Mutating a minibinder against a Paenibacillus peptide ABC transporter substrate-binding protein

The surface this binder covered was centred on one target helix, with small side chains near its start and a tyrosine, an arginine and a glutamate further along. Neighbouring loops and strands supplied a polar, partly acidic rim. The target is annotated as a peptide ABC transporter substrate-binding protein from Paenibacillus, and the sequence here may be just one domain of it.

Target sequence: MGTSVVEALEQLKMTGVRMTPQRHAILTYLMDAMTHPTADEIHKSLSPQFPSMSVATIYNNLRLFVEAGLVRELTYGDDSSRFDADLSDHYHAICKSCGTIVDFEHPPLLEVERVASKETGFVVEGHRMEIYGLCGECSTAGNTH

Starting binder: SRRLKRLVYEYVDIYKAAGGDLRAAFAAFREYLIRDEGMSEAEFERFFGRAVEEEDEDEFLNGLSAWVFQ

The predicted pose of the binder on its target:
């Protein structure tokens, strides 16, 4: 079971961060969406609830979340940064037949990173892992009777 | 924008160095904006003066956004 919004907010309080309704909403959005939005996408989604909240306020909060270890900042080429609330240790399983993506929980594969560092001499900064196979529906679709 | 993100991140670093003291953070960030980003004192008063007087961080950040996109 991953970290809840309540647990994440308590972790922020331990760093001295004041809690505001805007801060709560931004973190909840990131944790619920399970996507990698930009600051502009977050702003657009939350504007009905917080019409006076600017993109600058969103960046302020995102930086605080990144520094607290609650959110990861991802930069792809020249595109705007994207943000991922990685509050649980989880990976993805992908059905090769229908394309559905299912989360599953597992601690980070840090032993793999340690072995890679020793074998290659890399200063390892992370890894990506995905499981491929058939989901339950697709694996049973071939059954007769 | 990239400029707005960089400026907000600089503000956060200054805010933390000030120990979460908003008036100290606003004063230090004012110094940064004038010295390093080319803001005049008149521009600072126009975009941030009310937020500083009210100690309103969100209004301060709204002023930053307005200044960047003028």
């Amino acid at each position: 079971m991953g970290t809840s919004v309540v647990e994440a907010l308590e972790q922020l309080k331990m760093t001295g961060v004041r809690m505001t309704p805007q801060r709560h909403a931004i973190l909840t959005y990131l944790m619920d969406a399970m996507t990698h939005p930009t600051a502009d996408e977050i702003h657009k989604s939350l504007s009905p609830q917080f019409p006076s909240m600017s993109v600058a306020t969103i960046y302020n909060n995102l930086r605080l979340f990144v520094e607290a270890g609650l959110v990861r900042e991802l930069t792809y080429g020249d595109d705007s940064s994207r943000f991922d609330a990685d509050l649980s240790d989880h990976y993805h399983a992908i059905c090769k037949s229908c394309g559905t993506i299912v989360d599953f929980e597992h601690p980070p594969l840090l032993e793999v990173e340690r072995v890679a560092s020793k074998e290659t001499g890399f200063v390892v900064e992370g890894h990506r892992m995905e499981i491929y196979g058939l989901c339950g529906e697709c694996s049973t679709a071939g059954n007769t009777h | 924008s990239r400029r707005l993100k960089r400026l907000v991140y600089e503000y956060v670093d200054i805010y933390k160095a000030a120990g979460g003291d908003l008036r100290a953070a606003f004063a230090a960030f004012r110094e940064y904006l004038i010295r390093d980003e080319g803001m005049s004192e008149a521009e600072f008063e126009r975009f941030f003066g009310r937020a500083v007087e009210e100690e309103d961080e969100d209004e301060f950040l709204n002023g930053l956004s307005a200044w960047v996109f003028q």

The binder was a 70-residue helical minibinder that faced the target with helices 1 and 4. Each variant was made from, and compared with, the best design up to that point, which I call the template. All structures and outcomes here were computed, and none was backed by an experiment. Mutations always refer to the binder.

1. Note on Y11W: predicted binding stayed put. Binder Y11, in helix 1, only grazed target N60, and the larger tryptophan did the same. Elsewhere, binder R2 picked up packing against target D78, with no evident benefit. The position seemed too peripheral for a bigger ring to matter, and the template kept its tyrosine.

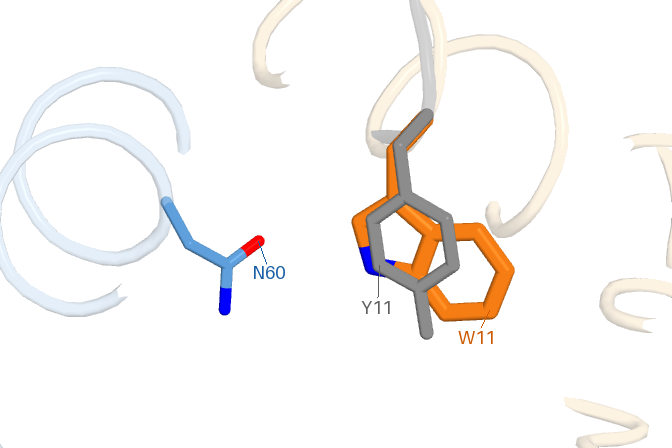
Y11W beside target N60, with the old side chain in gray, the new one in orange and target residues in blue. These views use one predicted model apiece and draw its polar contacts as dashes; the text follows the consensus of the predictions, so the two can differ.

2. With Y9V, the complex was predicted to form less readily. Binder Y9, in helix 1, had rested against target Y59 and R63 and hydrogen-bonded to E73. The valine variant could not be placed reliably on the target. Valine has neither the reach of the ring nor its hydroxyl, and either loss could have been responsible. Y9 was retained.

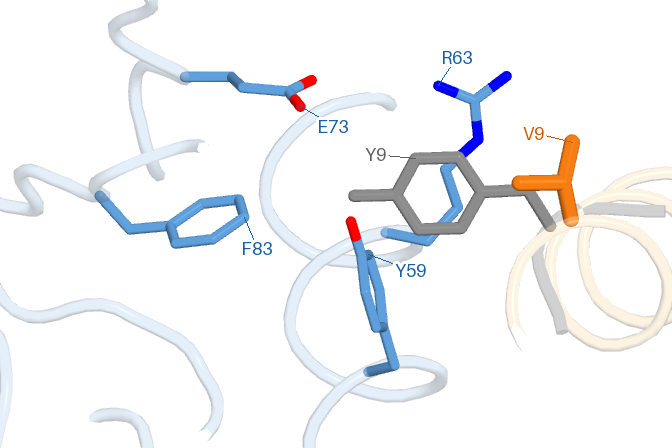
Y9V with target Y59, R63, E73 and F83.

3. Tried D13N; binding dropped, per the model. Binder D13, in helix 1, had formed a salt bridge with target R63 while sitting near the like charge of E67. Asparagine is about the same size but neutral, and it gave no dependable binding mode. I inferred that the attraction to R63 was worth more than relief from E67. The mutation was discarded.

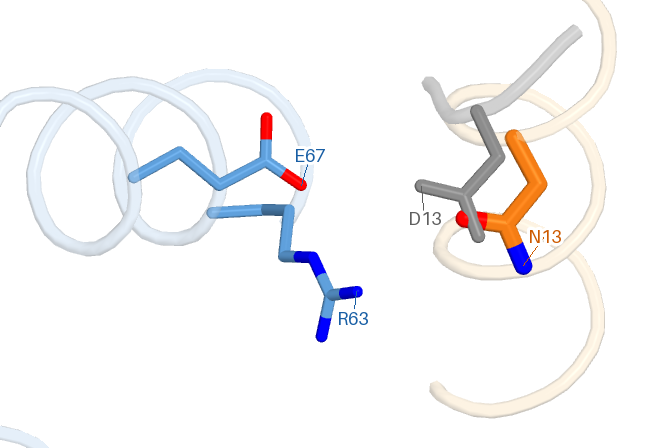
D13N with target R63 and E67.

4. Once L22F was made, the predicted interaction was about as good as the template's. Binder position 22 lay in helix 2 and had no persistent contact with the target as either leucine or phenylalanine. The extra hydrophobic bulk apparently had nothing to offer the interface, so the leucine stayed.

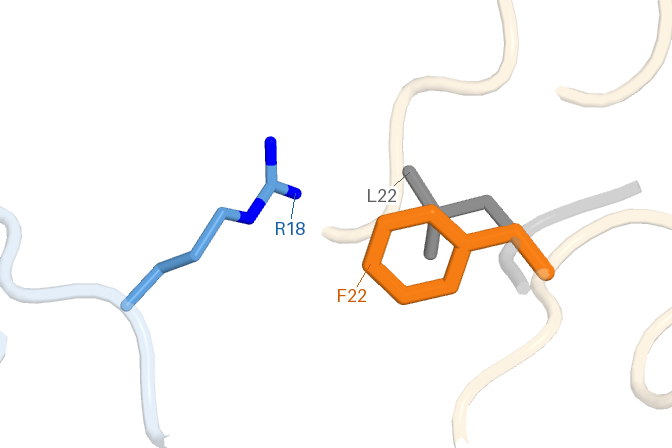
L22F with target R18.

5. Note on D13Y: predicted binding went down. This replaced the helix 1 aspartate that paired with target R63, and the resulting pose was too uncertain to interpret. Tyrosine can stack against arginine, but there was no sign that it made up for the salt bridge. With both a small and a large neutral residue faring worse, charge looked like the important property. D13 remained.

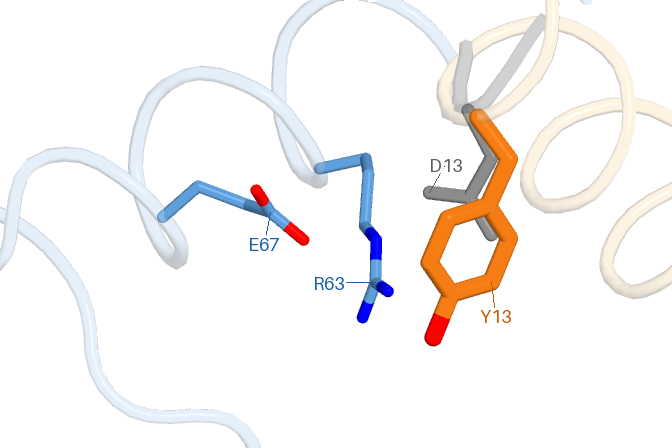
D13Y with target R63 and E67, the variant laid onto the earlier design's pose.

6. When the binder took V8I, its complex was expected to form less readily. Binder V8, in helix 1, had nestled against target A56, Y59 and N60. Isoleucine adds only a methylene group, yet the model no longer settled on a convincing arrangement. That suggested a snug fit against the target helix with little room to spare. The template was unchanged.

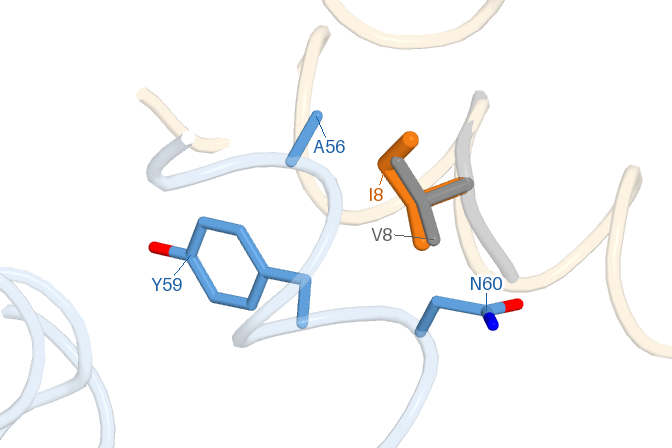
V8I with target A56, Y59 and N60.

7. Tried S65D; modelled binding rose sharply. Binder S65, in helix 4, had only brushed target A56. The aspartate lay against target S54 and hydrogen-bonded to the backbone of V55 and A56. Those two residues begin the target helix, where backbone NH groups lack partners within the helix and a negative charge is favourable. The carboxylate probably acted as a helix cap, and this variant became the template.

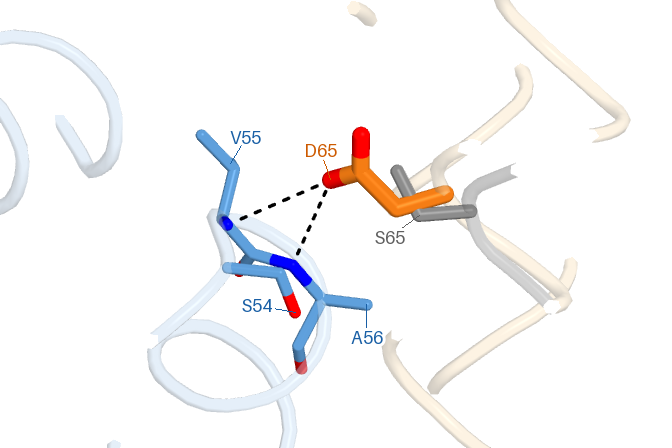
S65D with target S54, V55 and A56.

8. Once V8G was made, the predicted interaction was badly undermined. Where the helix 1 valine had packed against target A56, Y59 and N60, glycine hardly reached them. Binder L4 and L61 also lost their packing on A56, while binder L64 gained contact with A56 and D65 with V55. Glycine likely left a gap and may have loosened the helix. Taken with V8I, this pointed to a narrow size preference, and V8 was kept.

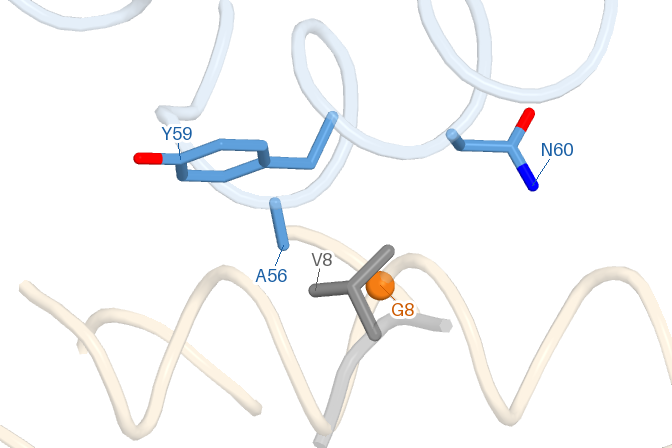
V8G with target A56, Y59 and N60.

9. Note on K5N: predicted binding went down a long way. Binder K5, in helix 1, had lain along target Y59, formed a salt bridge with E73 and hydrogen-bonded to S81. The asparagine variant had no trustworthy pose. Lysine offers a hydrocarbon stem for the aromatic ring and a charged tip for the polar groups beyond it, and a short neutral amide presumably could do neither job. K5 stayed.

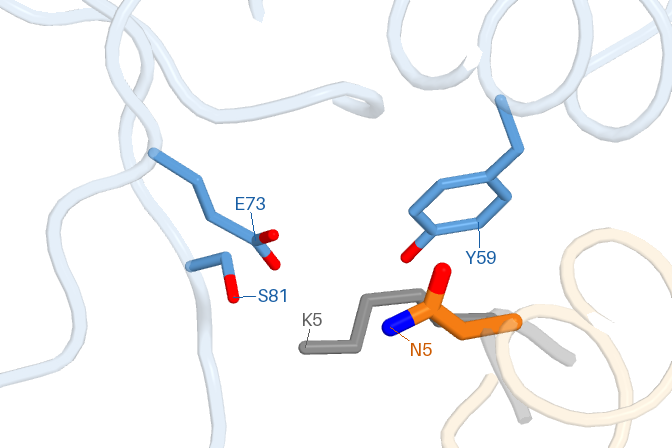
K5N with target Y59, E73 and S81.

10. With S1I, the complex was predicted to form much less readily. Binder S1, in the loop just before helix 1, had made only glancing contact with target Y59, and isoleucine made no lasting contact at all. Binder R2 gained a hydrogen bond to the backbone of target D79. These small changes did not explain so large a drop. The serine was retained.

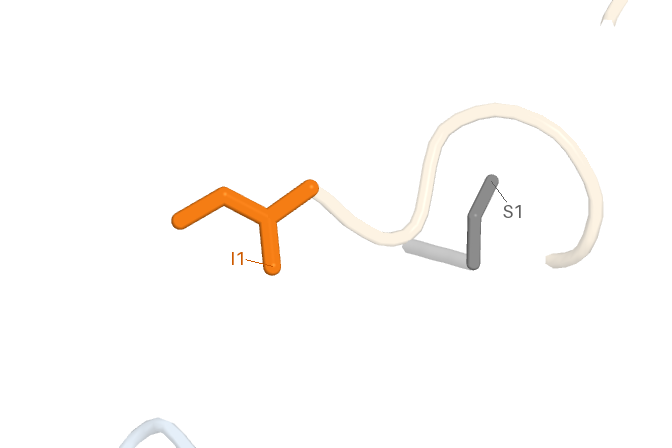
S1I, with the old binder laid onto the new pose and no target residue close enough to be drawn.

11. Tried L4A; binding dropped steeply, per the model. In the template, binder L4 in helix 1 covered target V55, A56 and Y59. With alanine, the binder's position on the target became uncertain. Alanine suits helices well, so the likelier cause was the loss of hydrophobic burial over this patch. The mutation was not carried forward.

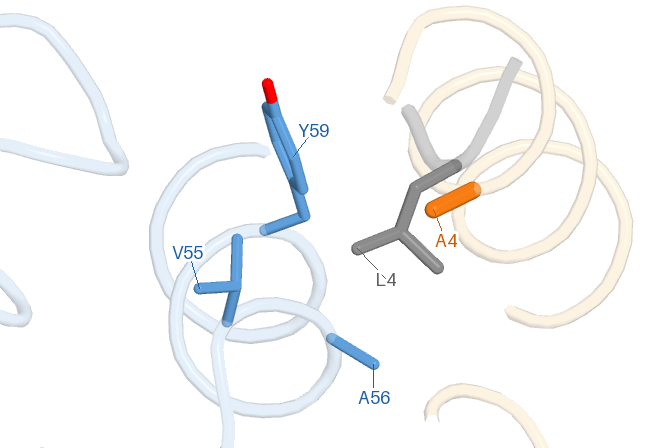
L4A with target V55, A56 and Y59.

12. Once L61I was made, the modelled interaction was greatly weakened. Binder L61, in helix 4, had fitted against target A56, T57 and N60, whereas the isoleucine variant yielded no credible docking. The two side chains are isomers, which pointed to shape as the problem. Isoleucine branches next to the backbone and may have been unable to present the same surface. The template kept L61.

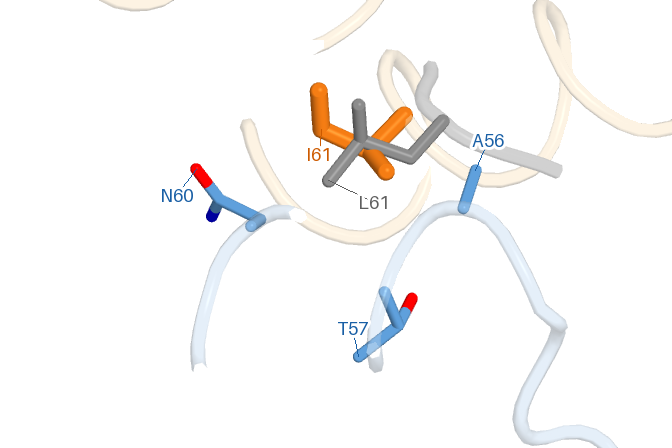
L61I with target A56, T57 and N60.

13. Note on L61F: predicted binding went up. Phenylalanine met the same target residues from helix 4 as leucine had, namely A56, T57 and N60. Binder D65 gained packing on target V55, while binder N62 lost its hydrogen bonds to the S52 backbone and to S54. The broad ring, which like leucine is unbranched at the beta carbon, plausibly covered the patch well enough to outweigh that loss. F61 joined D65 in the new template.

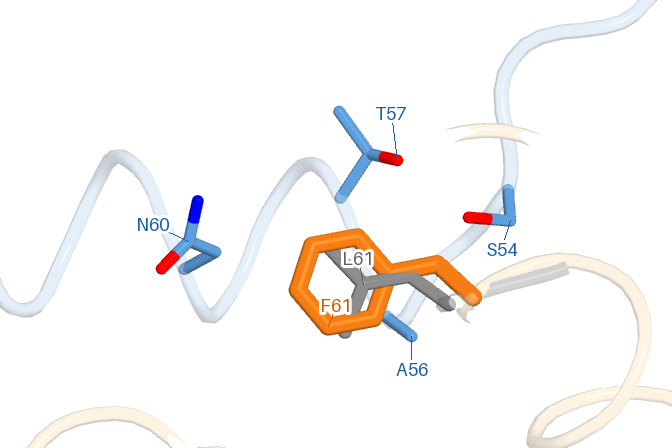
L61F with target S54, A56, T57 and N60.

14. When the binder took V12F, its complex was expected to form more readily. In this template, binder V12 in helix 1 packed only against target R63. Phenylalanine kept that contact and extended to L64 and E67, probably burying the leucine and the nonpolar stems of its charged neighbours. The like-charge approaches of binder D13 to target E67 and binder K16 to target R63 also disappeared, which may have helped. F12 was carried into the template.

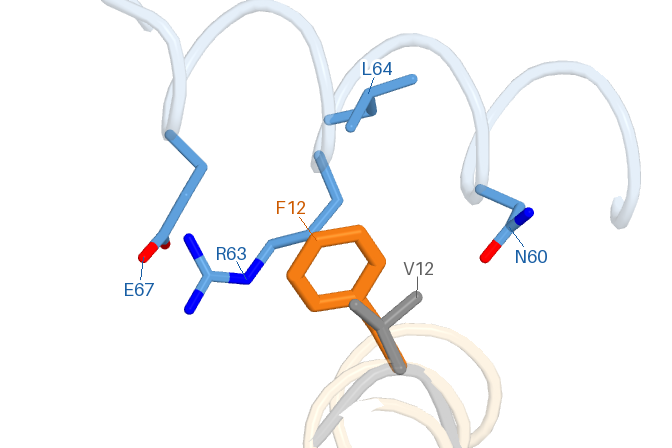
V12F with target N60, R63, L64 and E67.

15. Tried F61I; modelled binding fell heavily. The isoleucine in helix 4 still touched target A56 and T57 but lost the ring's contact with N60. Binder D65 shifted its packing from target V55 to A56, and binder N62 gained hydrogen bonds to S54 and T57, which did not compensate. Isoleucine had now lost to both leucine and phenylalanine, consistent with a need to reach across to N60. F61 stayed.

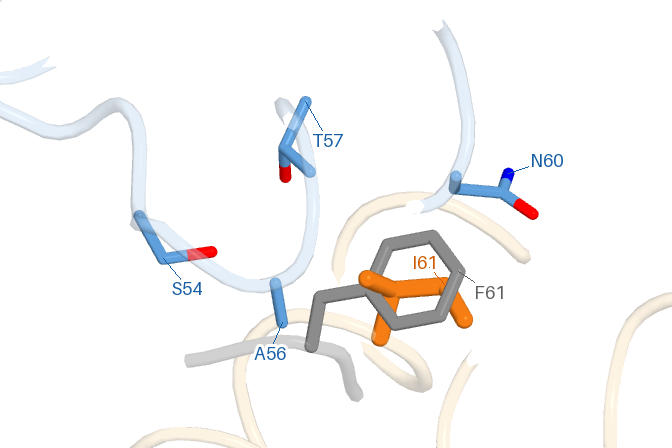
F61I with target S54, A56, T57 and N60.

16. Once D65A was made, the predicted interaction was severely undermined. The helix 4 aspartate had packed against target S54 and V55 and hydrogen-bonded to the backbone of V55 and A56. Alanine merely skimmed S54 and A56, and a new hydrogen bond from binder N62 to S54 did not rescue it. This supported the capping interpretation, since neither serine nor alanine had made those backbone bonds. D65 was kept.

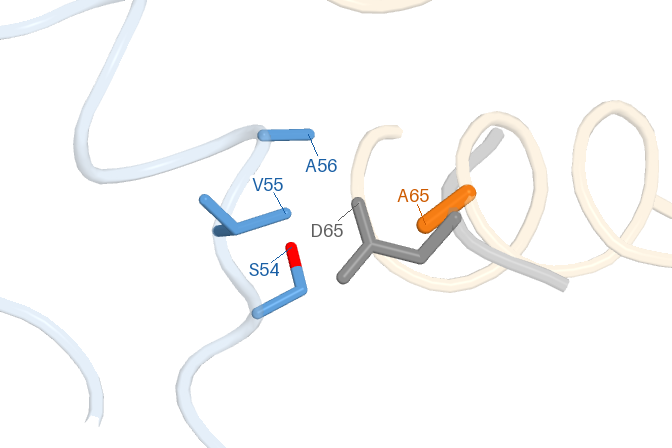
D65A with target S54, V55 and A56.

17. Note on K16N: predicted binding held about level. Binder K16, in helix 1, had formed a salt bridge with target E67, and asparagine had no regular contact with the target. The pair probably contributed little because it lay at the edge of the interface, where water competes for charged groups. The template kept its lysine.

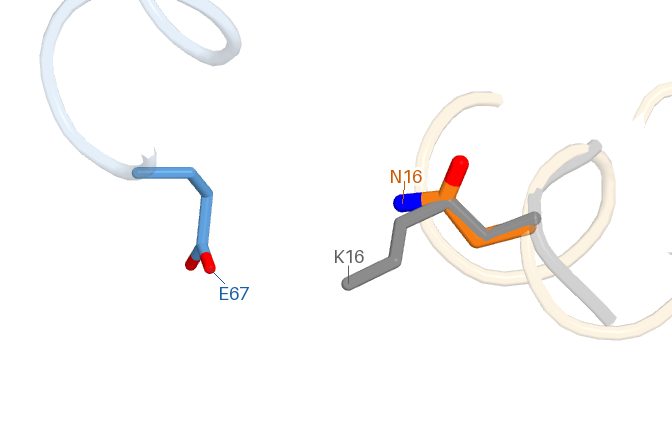
K16N with target E67.

The best design overall carried S65D, L61F and V12F. It was predicted to bind far better than the starting binder, and its interface was modelled with confidence.

Final binder: SRRLKRLVYEYFDIYKAAGGDLRAAFAAFREYLIRDEGMSEAEFERFFGRAVEEEDEDEFFNGLDAWVFQ

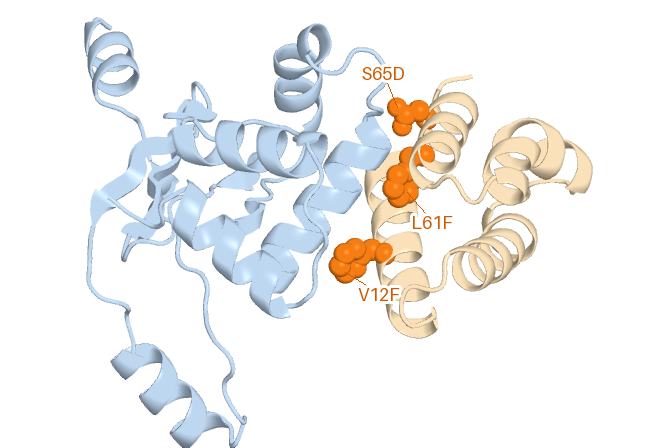
The whole final complex, with the target in pale blue, the binder in pale orange and the side chains that differ from the start as orange spheres.

For this target, the predictions favored close hydrophobic coverage of the helix running from V55 to E67. On the binder, that meant leucine at 4 over target V55, A56 and Y59, and valine at 8 against A56, Y59 and N60. Phenylalanine was preferred at 61, against target A56, T57 and N60, and at 12, across R63, L64 and E67.

They also favored well-placed polar groups around that core. Aspartate at binder 65, facing the backbone at the start of the target helix, gave the largest predicted gain. Binder K5 suited target Y59, E73 and S81, binder Y9 suited R63 and E73, and binder D13 supplied the negative charge for R63. The tested swaps at binder 11, 16 and 22 made little difference, and the hydrogen bonds from binder N62 appeared expendable.

The changes to avoid, according to the predictions, were shortening binder 4, 5 or 9, moving to glycine or isoleucine at 8, removing the carboxylate at 13 or 65, and placing isoleucine at 61. Isoleucine at 1 was also strongly disfavored, though the reason remained unclear.